# An antibody Fv modelled against a Bacillales zinc-ribbon protein

The starting design was an antibody Fv whose heavy chain (HC) and light chain (LC) both lay against the target, a zinc-ribbon domain-containing protein from Bacillales, possibly one domain of it. Binding was never measured; all structures and outcomes here were computed.

Target sequence: MTQTNDKLTCIKCGFEPEYESAEFCMNCGYELDSNYCTNDHCMSRNNGERIPLPSYACFCDGCGSESTYYLDGFISPSNVDRN

Starting design: VH: QVQLVQSGAEVKKPGSSVKVSCKASGGSLSNHTVSWVRQAPGQGLEWMGWILQFFGSTNYAQKFQGRVIITADESSNTAYMELNSLKSEDTAVYYCAKKAAVVLDSSGRQTPGSTYIWGQGTMVTVSS VL: DIVLTQTPLSLPVSLGDQASISCRSSQSLLLDGKTNNLHWYLQKPGQSPKLLIYKASNRASGVPDRFSGSGSGTDFTLKISRVEAEDLGVYFCSQRGPSRRLTFGAGTKLELK

Predicted starting complex, target first:
């Protein structure tokens, strides 16, 4: 199954890039990045390509491994309210 | 356009440390990954690691983990690479580099005009 | 980390020759089925590397059309249709992978016979 990527946002200011090829955020100048699963084994379910993750994901929803954004210190898990 | 100017050549003894500086002009480094890359004489390039000062994050190549410390000083717009426990095989030219600004192509899309801006290089010689 | 393997490591030529340099990656560099994150640089003696080709096949600004890049996934090629004296130097491939980790090929020295 091909996993589609959600829109990626600038991790500094939240601005959504207008182009896939953008290298820098138009709003704040931050160097744009993409978030990926760090588990090489997940590549087999994506035709040998790295699994893209949403900008907010600290862990891969397919295998539970850390994301690149989490390991690089850009994001951290947050608590969710339980009702 | 950002320009990166590095500190001058150094001669060091085995077992000592070296700290190379990389000062930027024409733009701030704080929102950009600054990478350090070295090239031993007659050899290829080796990536050592990067710093992204805004998040306080560093990432080091496994070969240099435990020996390299990359830092930055926002007030001076300068990044630093310190390599400890020097050996003769650490003799190399050390470069800092950052991503260059993009330009618009003929269709109006942003494209890289140059992928990286490189410092001029710093020769570090380790000899007894 | 991703390993890039270049061949040949030395490429003696005469001016006017065609030159061809290979770069193979230990992992696919194809992103989203579309973009190959592989770049080519030329480094002349005493200079910093300069970008020639980005994303496998796109010439950087100011690069002559005698330079071309091709390939996808794990196998990439740089070609020079007619070598000129200014083209001599060391060519290397590079990639910037997940977590912005860079790796480089060992380089191919393009030199006169």
């Amino acid at each position: 199954m091909t996993q589609t990527n959600d829109k990626l946002t600038c991790i500094k200011c939240g601005f959504e890039p207008e182009y896939e090829s953008a290298e820098f955020c138009m709003n704040c100048g931050y160097e744009l990045d993409s978030n990926y699963c760090t588990n090489d084994h997940c590549m087999s379910r994506n035709n040998g390509e790295r699994i893209p993750l949403p900008s907010y994901a600290c862990f891969c929803d397919g295998c539970g491994s850390e994301s690149t954004y989490y390991l690089d210190g850009f994001i951290s898990p947050s608590n969710v309210d339980r009702n | 356009q950002v320009q990166l100017v590095q500190s001058g050549a150094e001669v060091k003894k085995p077992g000592s440390s070296v700290k190379v500086s990389c000062k930027a002009s024409g733009g701030s480094l704080s929102n950009h990954t600054v990478s350090w890359v070295r090239q031993a004489p007659g050899q290829g390039l080796e990536w050592m690691g990067w710093i992204l000062q805004f998040f306080g994050s560093t990432n080091y190549a496994q070969k240099f983990q435990g020996r390299v410390i990359i830092t930055a000083d926002e007030s001076s717009n300068t990044a630093y690479m310190e390599l400890n426990s020097l050996k003769s095989e650490d003799t190399a030219v050390y470069y800092c580099a950052k991503k260059a600004a993009v330009v618009l192509d003929s269709s109006g899309r942003q494209t890289p005009g140059s992928t990286y801006i490189w410092g001029q290089g710093t020769m570090v010689t380790v000899s007894s | 980390d991703i390993v890039l393997t270049q061949t040949p490591l030395s490429l003696p030529v005469s001016l006017g020759d065609q030159a061809s340099i290979s770069c193979r990656s230990s992992q696919s560099l194809l992103l989203d089925g579309k973009t190959n994150n592989l770049h080519w640089y030329l480094q002349k003696p005493g200079q910093s590397p300069k970008l020639l080709i980005y994303k496998a096949s796109n010439r950087a600004s100011g690069v002559p059309d005698r330079f071309s890049g091709s390939g996808s996934g794990t196998d990439f090629t740089l070609k020079i249709s007619r070598v000129e004296a200014e083209d001599l130097g060391v060519y290397f491939c590079s990639q910037r992978g997940p977590s912005r980790r860079l790796t480089f090929g060992a380089g191919t020295k393009l030199e006169l016979k």

Numbering runs sequentially along each chain, and residues without an HC or LC label belong to the target. CDR-H2 covered a hydrophobic patch formed by I11, Y30 and F74, while CDR-H1 ran along C28, Y30 and E31. CDR-H3 and CDR-L3 brought positive charges to E23, E31 and D33, and CDR-L1 reached D40, E49 and R50. Each mutant was built on and compared with the reference, the best design up to that point.

## CDR-H2 and the hydrophobic patch

The first edit, HC L52->V, shortened a leucine that rested on Y30 and F74. The predicted verdict was stabilizing for binding, and this mutant became the reference. Valine still touched both rings, and HC N31 gained contact with G29. A compact, branched side chain may have let the loops settle more closely.

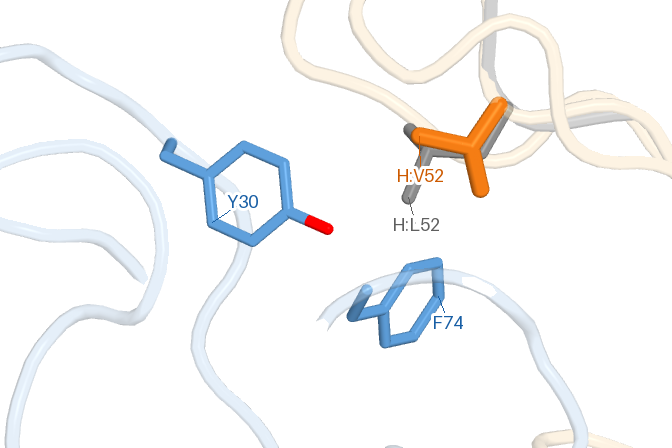
HC L52->V beside target Y30 and F74, with the old side chain in gray, the new one in orange and target residues in blue. Each close-up shows one of several predicted models, with close polar atoms joined by dashes; the text counts only contacts that most of the models share.

HC S57->Y replaced a serine hydrogen-bonded to the D72 backbone. The model indicated impaired binding, and serine stayed. Tyrosine bonded to the G73 backbone instead and leaned on F74, while HC F55 lost its contact with F74. The added ring may have displaced existing packing.

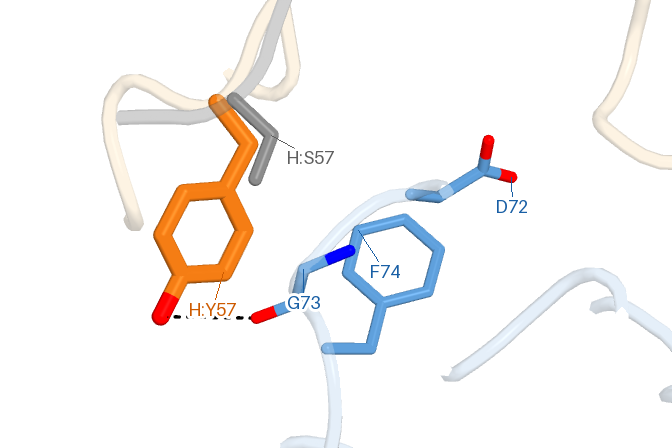
HC S57->Y with target D72, G73 and F74.

## The loops around E31 and D33

LC R100->L removed an arginine that formed salt bridges with E31 and D33 and bonded to the E31 backbone. The predicted effect on binding was strongly detrimental, and the edit was dropped. No reliable pose emerged, so new contacts could not be assigned. Leucine presumably left the acidic groups without a compensating charge.

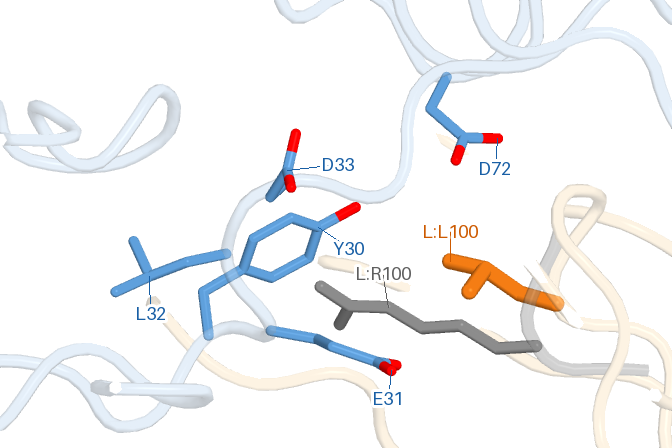
LC R100->L with target Y30, E31, D33 and D72.

HC A100->G trimmed an alanine that only grazed F24. This variant was computed to be roughly neutral for binding and was not kept. Glycine remained just as peripheral, suggesting that the methyl group had contributed little.

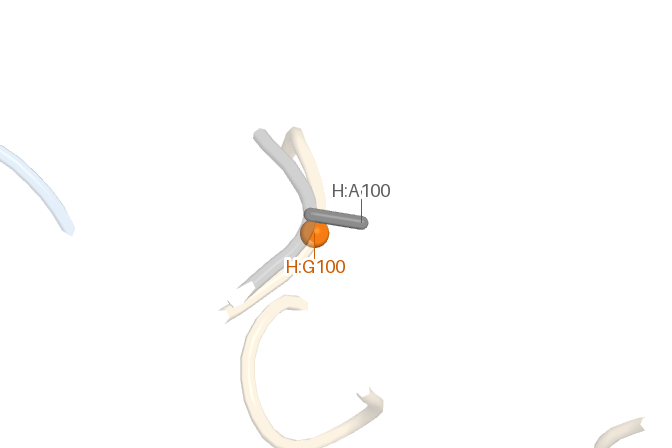
HC A100->G, with no target residue near enough to be drawn.

The next mutant paired HC N31->R with LC S99->H. The asparagine had hydrogen-bonded to K12 and the C28 backbone, and the serine to D72. Model output showed greatly impaired binding, so the reference stood. Arginine kept its main-chain bond to E31 but lost the links to K12 and C28. Histidine still bonded to D72 and also pressed against T68 and L71. A long cation seemed a poor substitute for a short amide beside K12, although neither edit was tested alone.

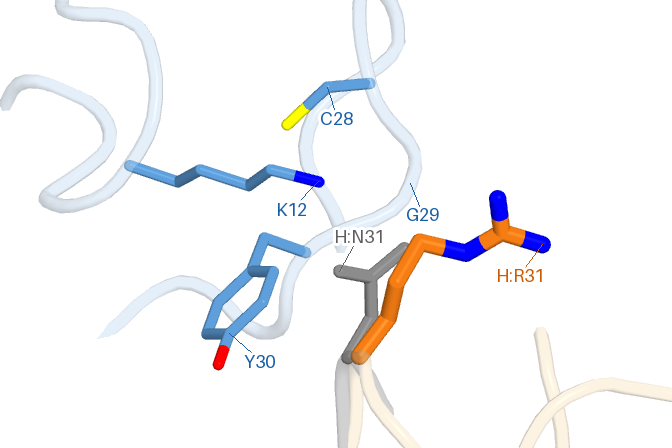
HC N31->R with target K12, C28, G29 and Y30.

HC T33->L and HC A100->L came together. The threonine had bonded to E31 through both backbone and side chain, while the alanine sat at the fringe of F24. Their predicted effect was detrimental, and neither was retained. HC L33 kept only the backbone bond, and HC L100 still made little contact. Nonpolar bulk beside E31 may have been unfavorable, but the second leucine could also have contributed.

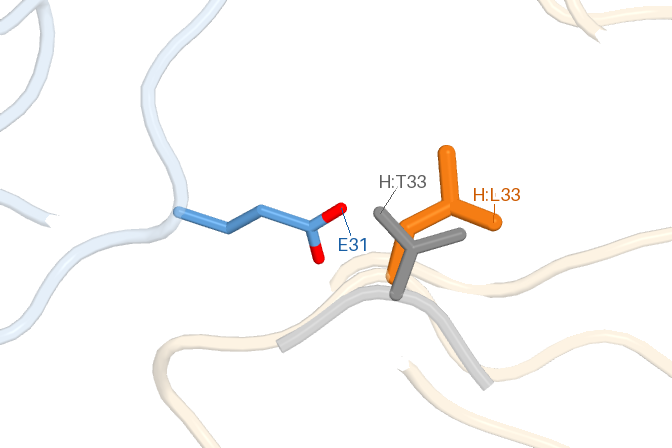
HC T33->L with target E31.

## The hydrophobic patch and the interface rim

HC F55->M was combined with LC G33->I. The phenylalanine had covered I11, Y30 and F74, and the glycine backbone had bonded to E49. The predicted verdict was destabilizing, and the pair was discarded. Methionine reached the same residues, whereas isoleucine had no lasting target contact and neighboring LC D32 lost its bond to E49. A flexible thioether may have covered the patch less well than a ring, though the edits were not separated.

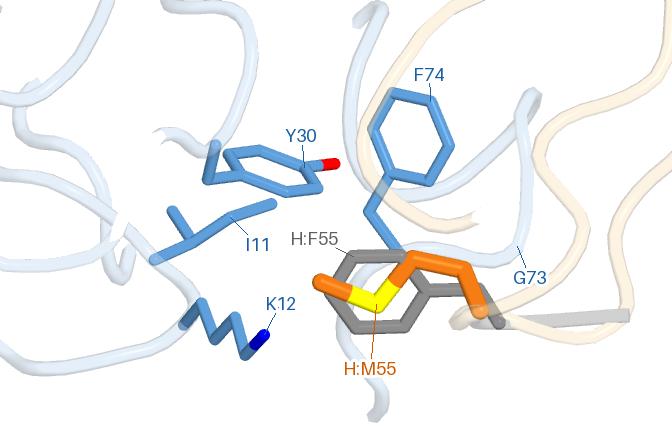
HC F55->M with target I11, Y30 and F74.

Another mutant carried HC W50->K, HC F54->E, LC S28->N and LC L31->K. In that order, the original residues had lain against D72 and F74, rested on K12, skimmed G48 and E49, and touched Y36. The model predicted impaired binding, leaving the reference unchanged. HC K50 scarcely reached D72, HC E54 formed a salt bridge with K12, LC N28 met G48, and LC K31 bonded to S34. The new polar contacts may not have repaid the lost hydrophobic packing, but no single edit could be blamed.

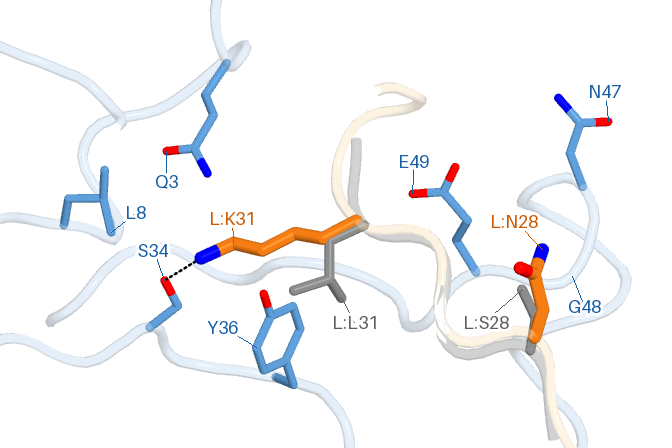
LC L31->K and LC S28->N with target S34, Y36, G48 and E49.

HC P112->I altered a CDR-H3 proline with no persistent target contact. Its computed effect on binding was about neutral, and proline stayed. Isoleucine did not engage the target either, which probably explained the tolerance.

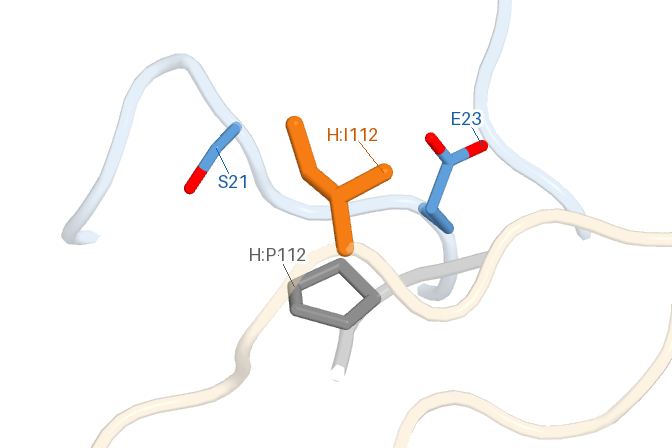
HC P112->I with target S21 and E23.

HC F55->W accompanied HC R109->N. The phenylalanine had lain across I11, Y30 and F74, while the arginine had no consistent partner. The pair was predicted to stabilize binding and became the reference. Tryptophan preserved the packing and added a hydrogen bond to Y30, and HC H32 gained a bond to the G29 backbone. HC N109 stayed clear of the target. The indole, a broad ring with a donor group, was the likelier contributor, although it was not tested alone.

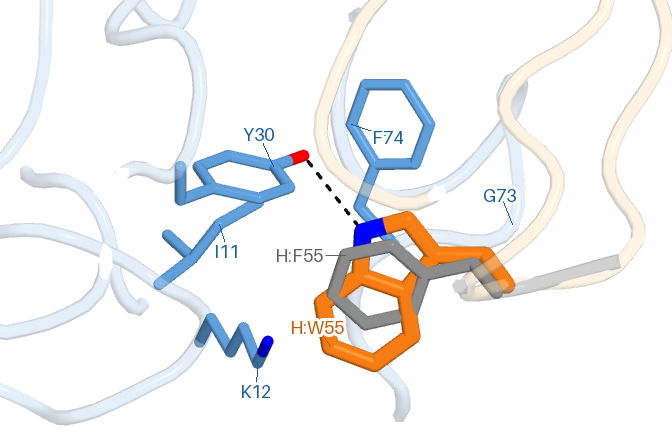
HC F55->W with target I11, Y30 and F74.

## CDR-L1 and the polar center

LC G33->A added a methyl group to the glycine whose backbone bonded to E49. Modelled binding was essentially unaltered, and the edit was not adopted. Alanine made no stable contact, and the bonds to E49 from this position and LC D32 disappeared. They were apparently dispensable, so their loss alone probably did not explain the earlier mutant containing LC G33->I.

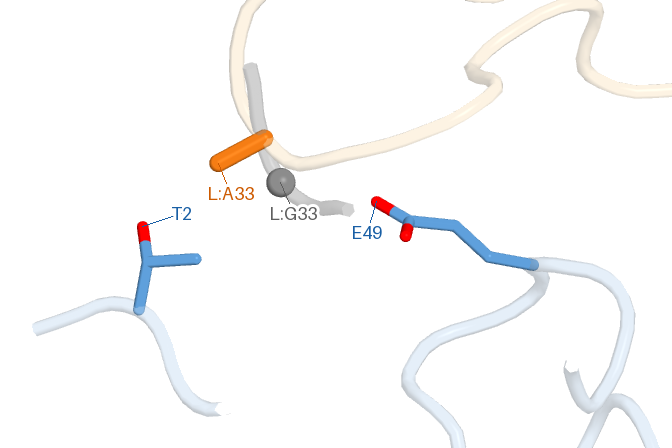
LC G33->A with target T2 and E49.

The following mutant combined HC V52->I, LC S28->H, LC G33->R and LC R100->K. The valine had touched F74, the serine had brushed G48 and E49, and the glycine had bonded to E49. The arginine had paired with D33, touched F74 and bonded to the E31 backbone. The predicted effect was favorable, and all four edits entered the reference. HC I52 stayed on F74, LC H28 settled against G48 and E49, and LC R33 reached L8. LC K100 kept the D33 salt bridge but gave up the E31 bond, and HC T33 lost its side-chain bond to E31. Broader CDR-L1 packing with the charge at D33 preserved may have helped, though the gain belonged to the set as a whole.

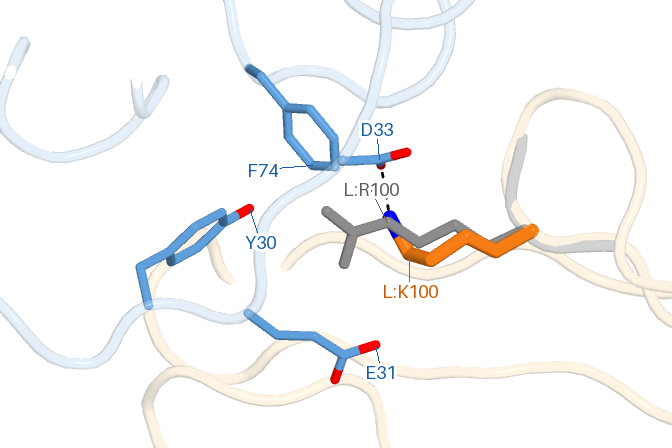
LC R100->K with target Y30, E31, D33 and F74.

HC K99->N removed a lysine that formed a salt bridge with E23 and lay against F24 and E31. The predicted verdict was strongly destabilizing, so lysine remained. Asparagine bonded to E31 but no longer engaged E23 or F24, and HC H32 lost its hold on G29 and E31. This single edit suggested that the site needed positive charge, reach, or both.

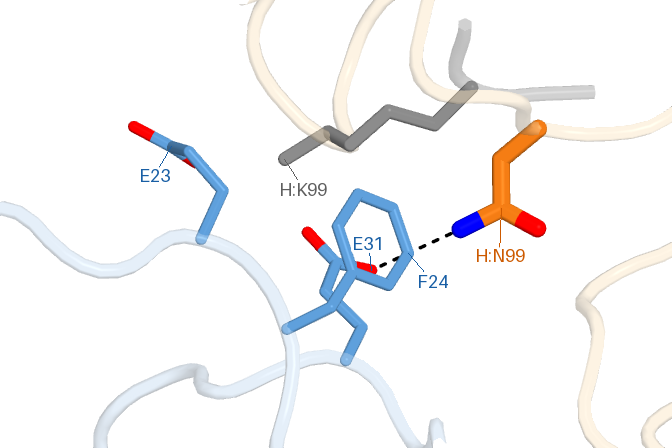
HC K99->N with target E23, F24 and E31.

HC H32->I was paired with LC R33->M. The histidine had contacted F24 and E31 and bonded to the G29 backbone, while the arginine had rested on L8. The model indicated impaired binding, and both edits were set aside. Isoleucine only skirted E31, and methionine hardly met S34. Each had lost its predecessor's packing, so either could have caused the decline.

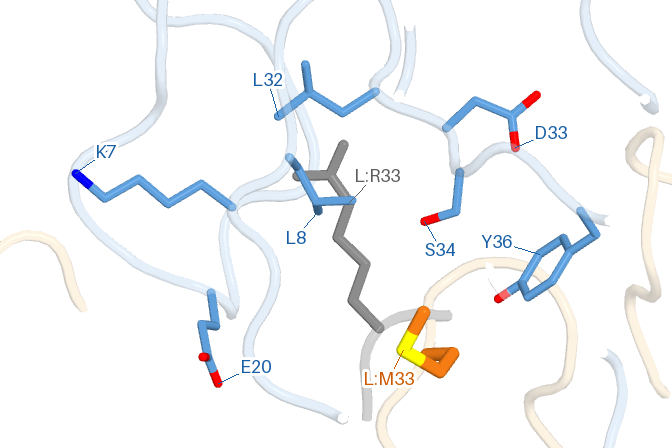
LC R33->M with target K7, L8 and S34.

HC N31->K, LC L30->S, LC R33->N and LC S99->T were made together. The asparagine had bonded to K12, C28 and E31, the leucine had touched E49, the arginine had touched L8, and the serine had bonded to D72. The predicted effect was severely detrimental, and the reference held. The model found no dependable pose to inspect. Like the earlier mutant with HC N31->R, this one put a cation near K12, but both also altered LC S99, leaving the cause unresolved.

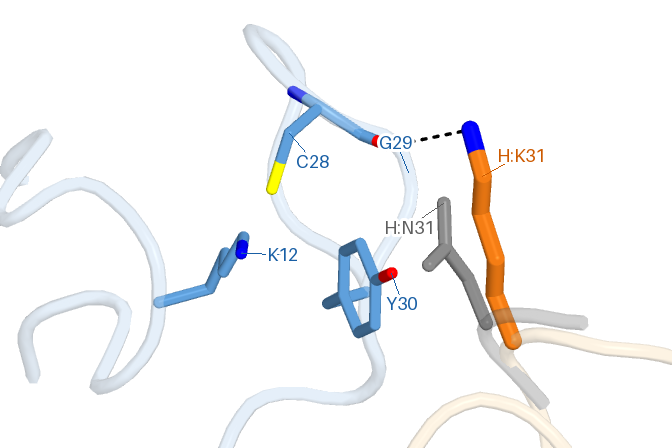
HC N31->K with target K12, C28, G29 and Y30.

HC T33->S shortened a threonine that by then bonded to E31 only through its backbone. The computed verdict was close to neutral, and threonine was kept. Serine restored a side-chain bond to E31, while LC L31 lost its packing against Y36 and R50. Either small hydroxyl residue appeared to suit the site, with or without that bond.

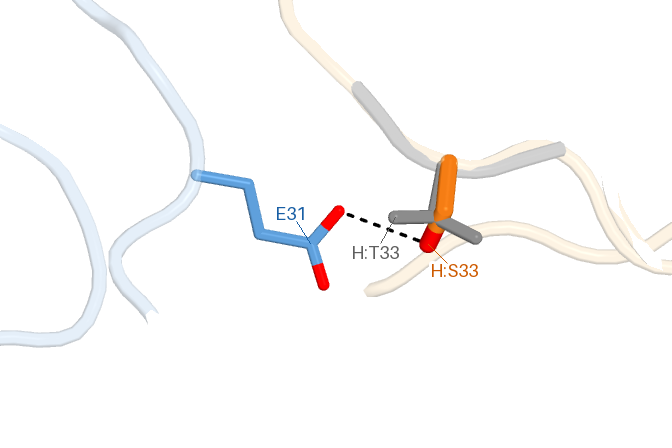
HC T33->S with target E31.

## The interface as a whole

The best design differed from the start by HC L52->I, HC F55->W, HC R109->N, LC S28->H, LC G33->R and LC R100->K. Its predicted binding was far better than the starting design's, although the modelled interface carried only moderate confidence.

Final design: VH: QVQLVQSGAEVKKPGSSVKVSCKASGGSLSNHTVSWVRQAPGQGLEWMGWIIQFWGSTNYAQKFQGRVIITADESSNTAYMELNSLKSEDTAVYYCAKKAAVVLDSSGNQTPGSTYIWGQGTMVTVSS VL: DIVLTQTPLSLPVSLGDQASISCRSSQHLLLDRKTNNLHWYLQKPGQSPKLLIYKASNRASGVPDRFSGSGSGTDFTLKISRVEAEDLGVYFCSQRGPSKRLTFGAGTKLELK

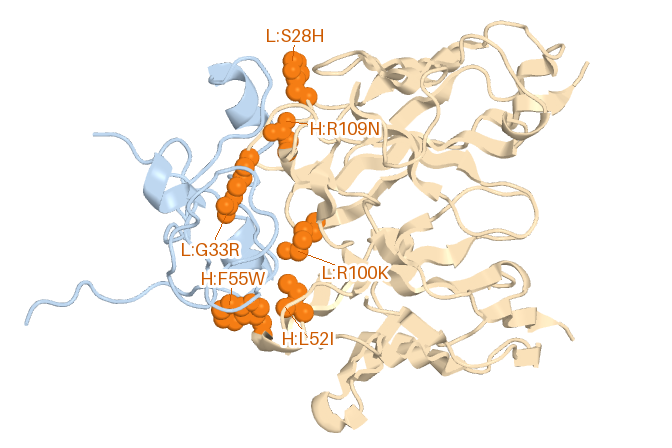
The final complex, with the target in pale blue, the binder in pale orange and side chains that differ from the start as orange spheres.

The predictions favored positive side chains facing the target's acidic center: lysine at HC 99 for E23, and lysine or arginine at LC 100 for D33. Replacing either with an uncharged residue gave the largest predicted losses among single edits. On the I11, Y30 and F74 patch, they favored a branched aliphatic residue at HC 52 and, from combined edits, a large aromatic at HC 55, with a small serine at HC 57 beside D72.

Less certainly, they favored keeping HC N31 and HC H32 for hydrogen bonds along the C28 to E31 stretch, a small hydroxyl residue at HC 33, the rings of HC W50 and HC F54, and LC S99 at D72. At the rim, LC H28 against G48 and E49 and LC R33 against L8 were part of a favorable set, while HC 100 and HC 112 offered little to gain. The changes to avoid, by these predictions, were removing the central positive charges, crowding HC 57 and, more tentatively, placing a long cation at HC 31 or trading hydrophobic packing for charged groups.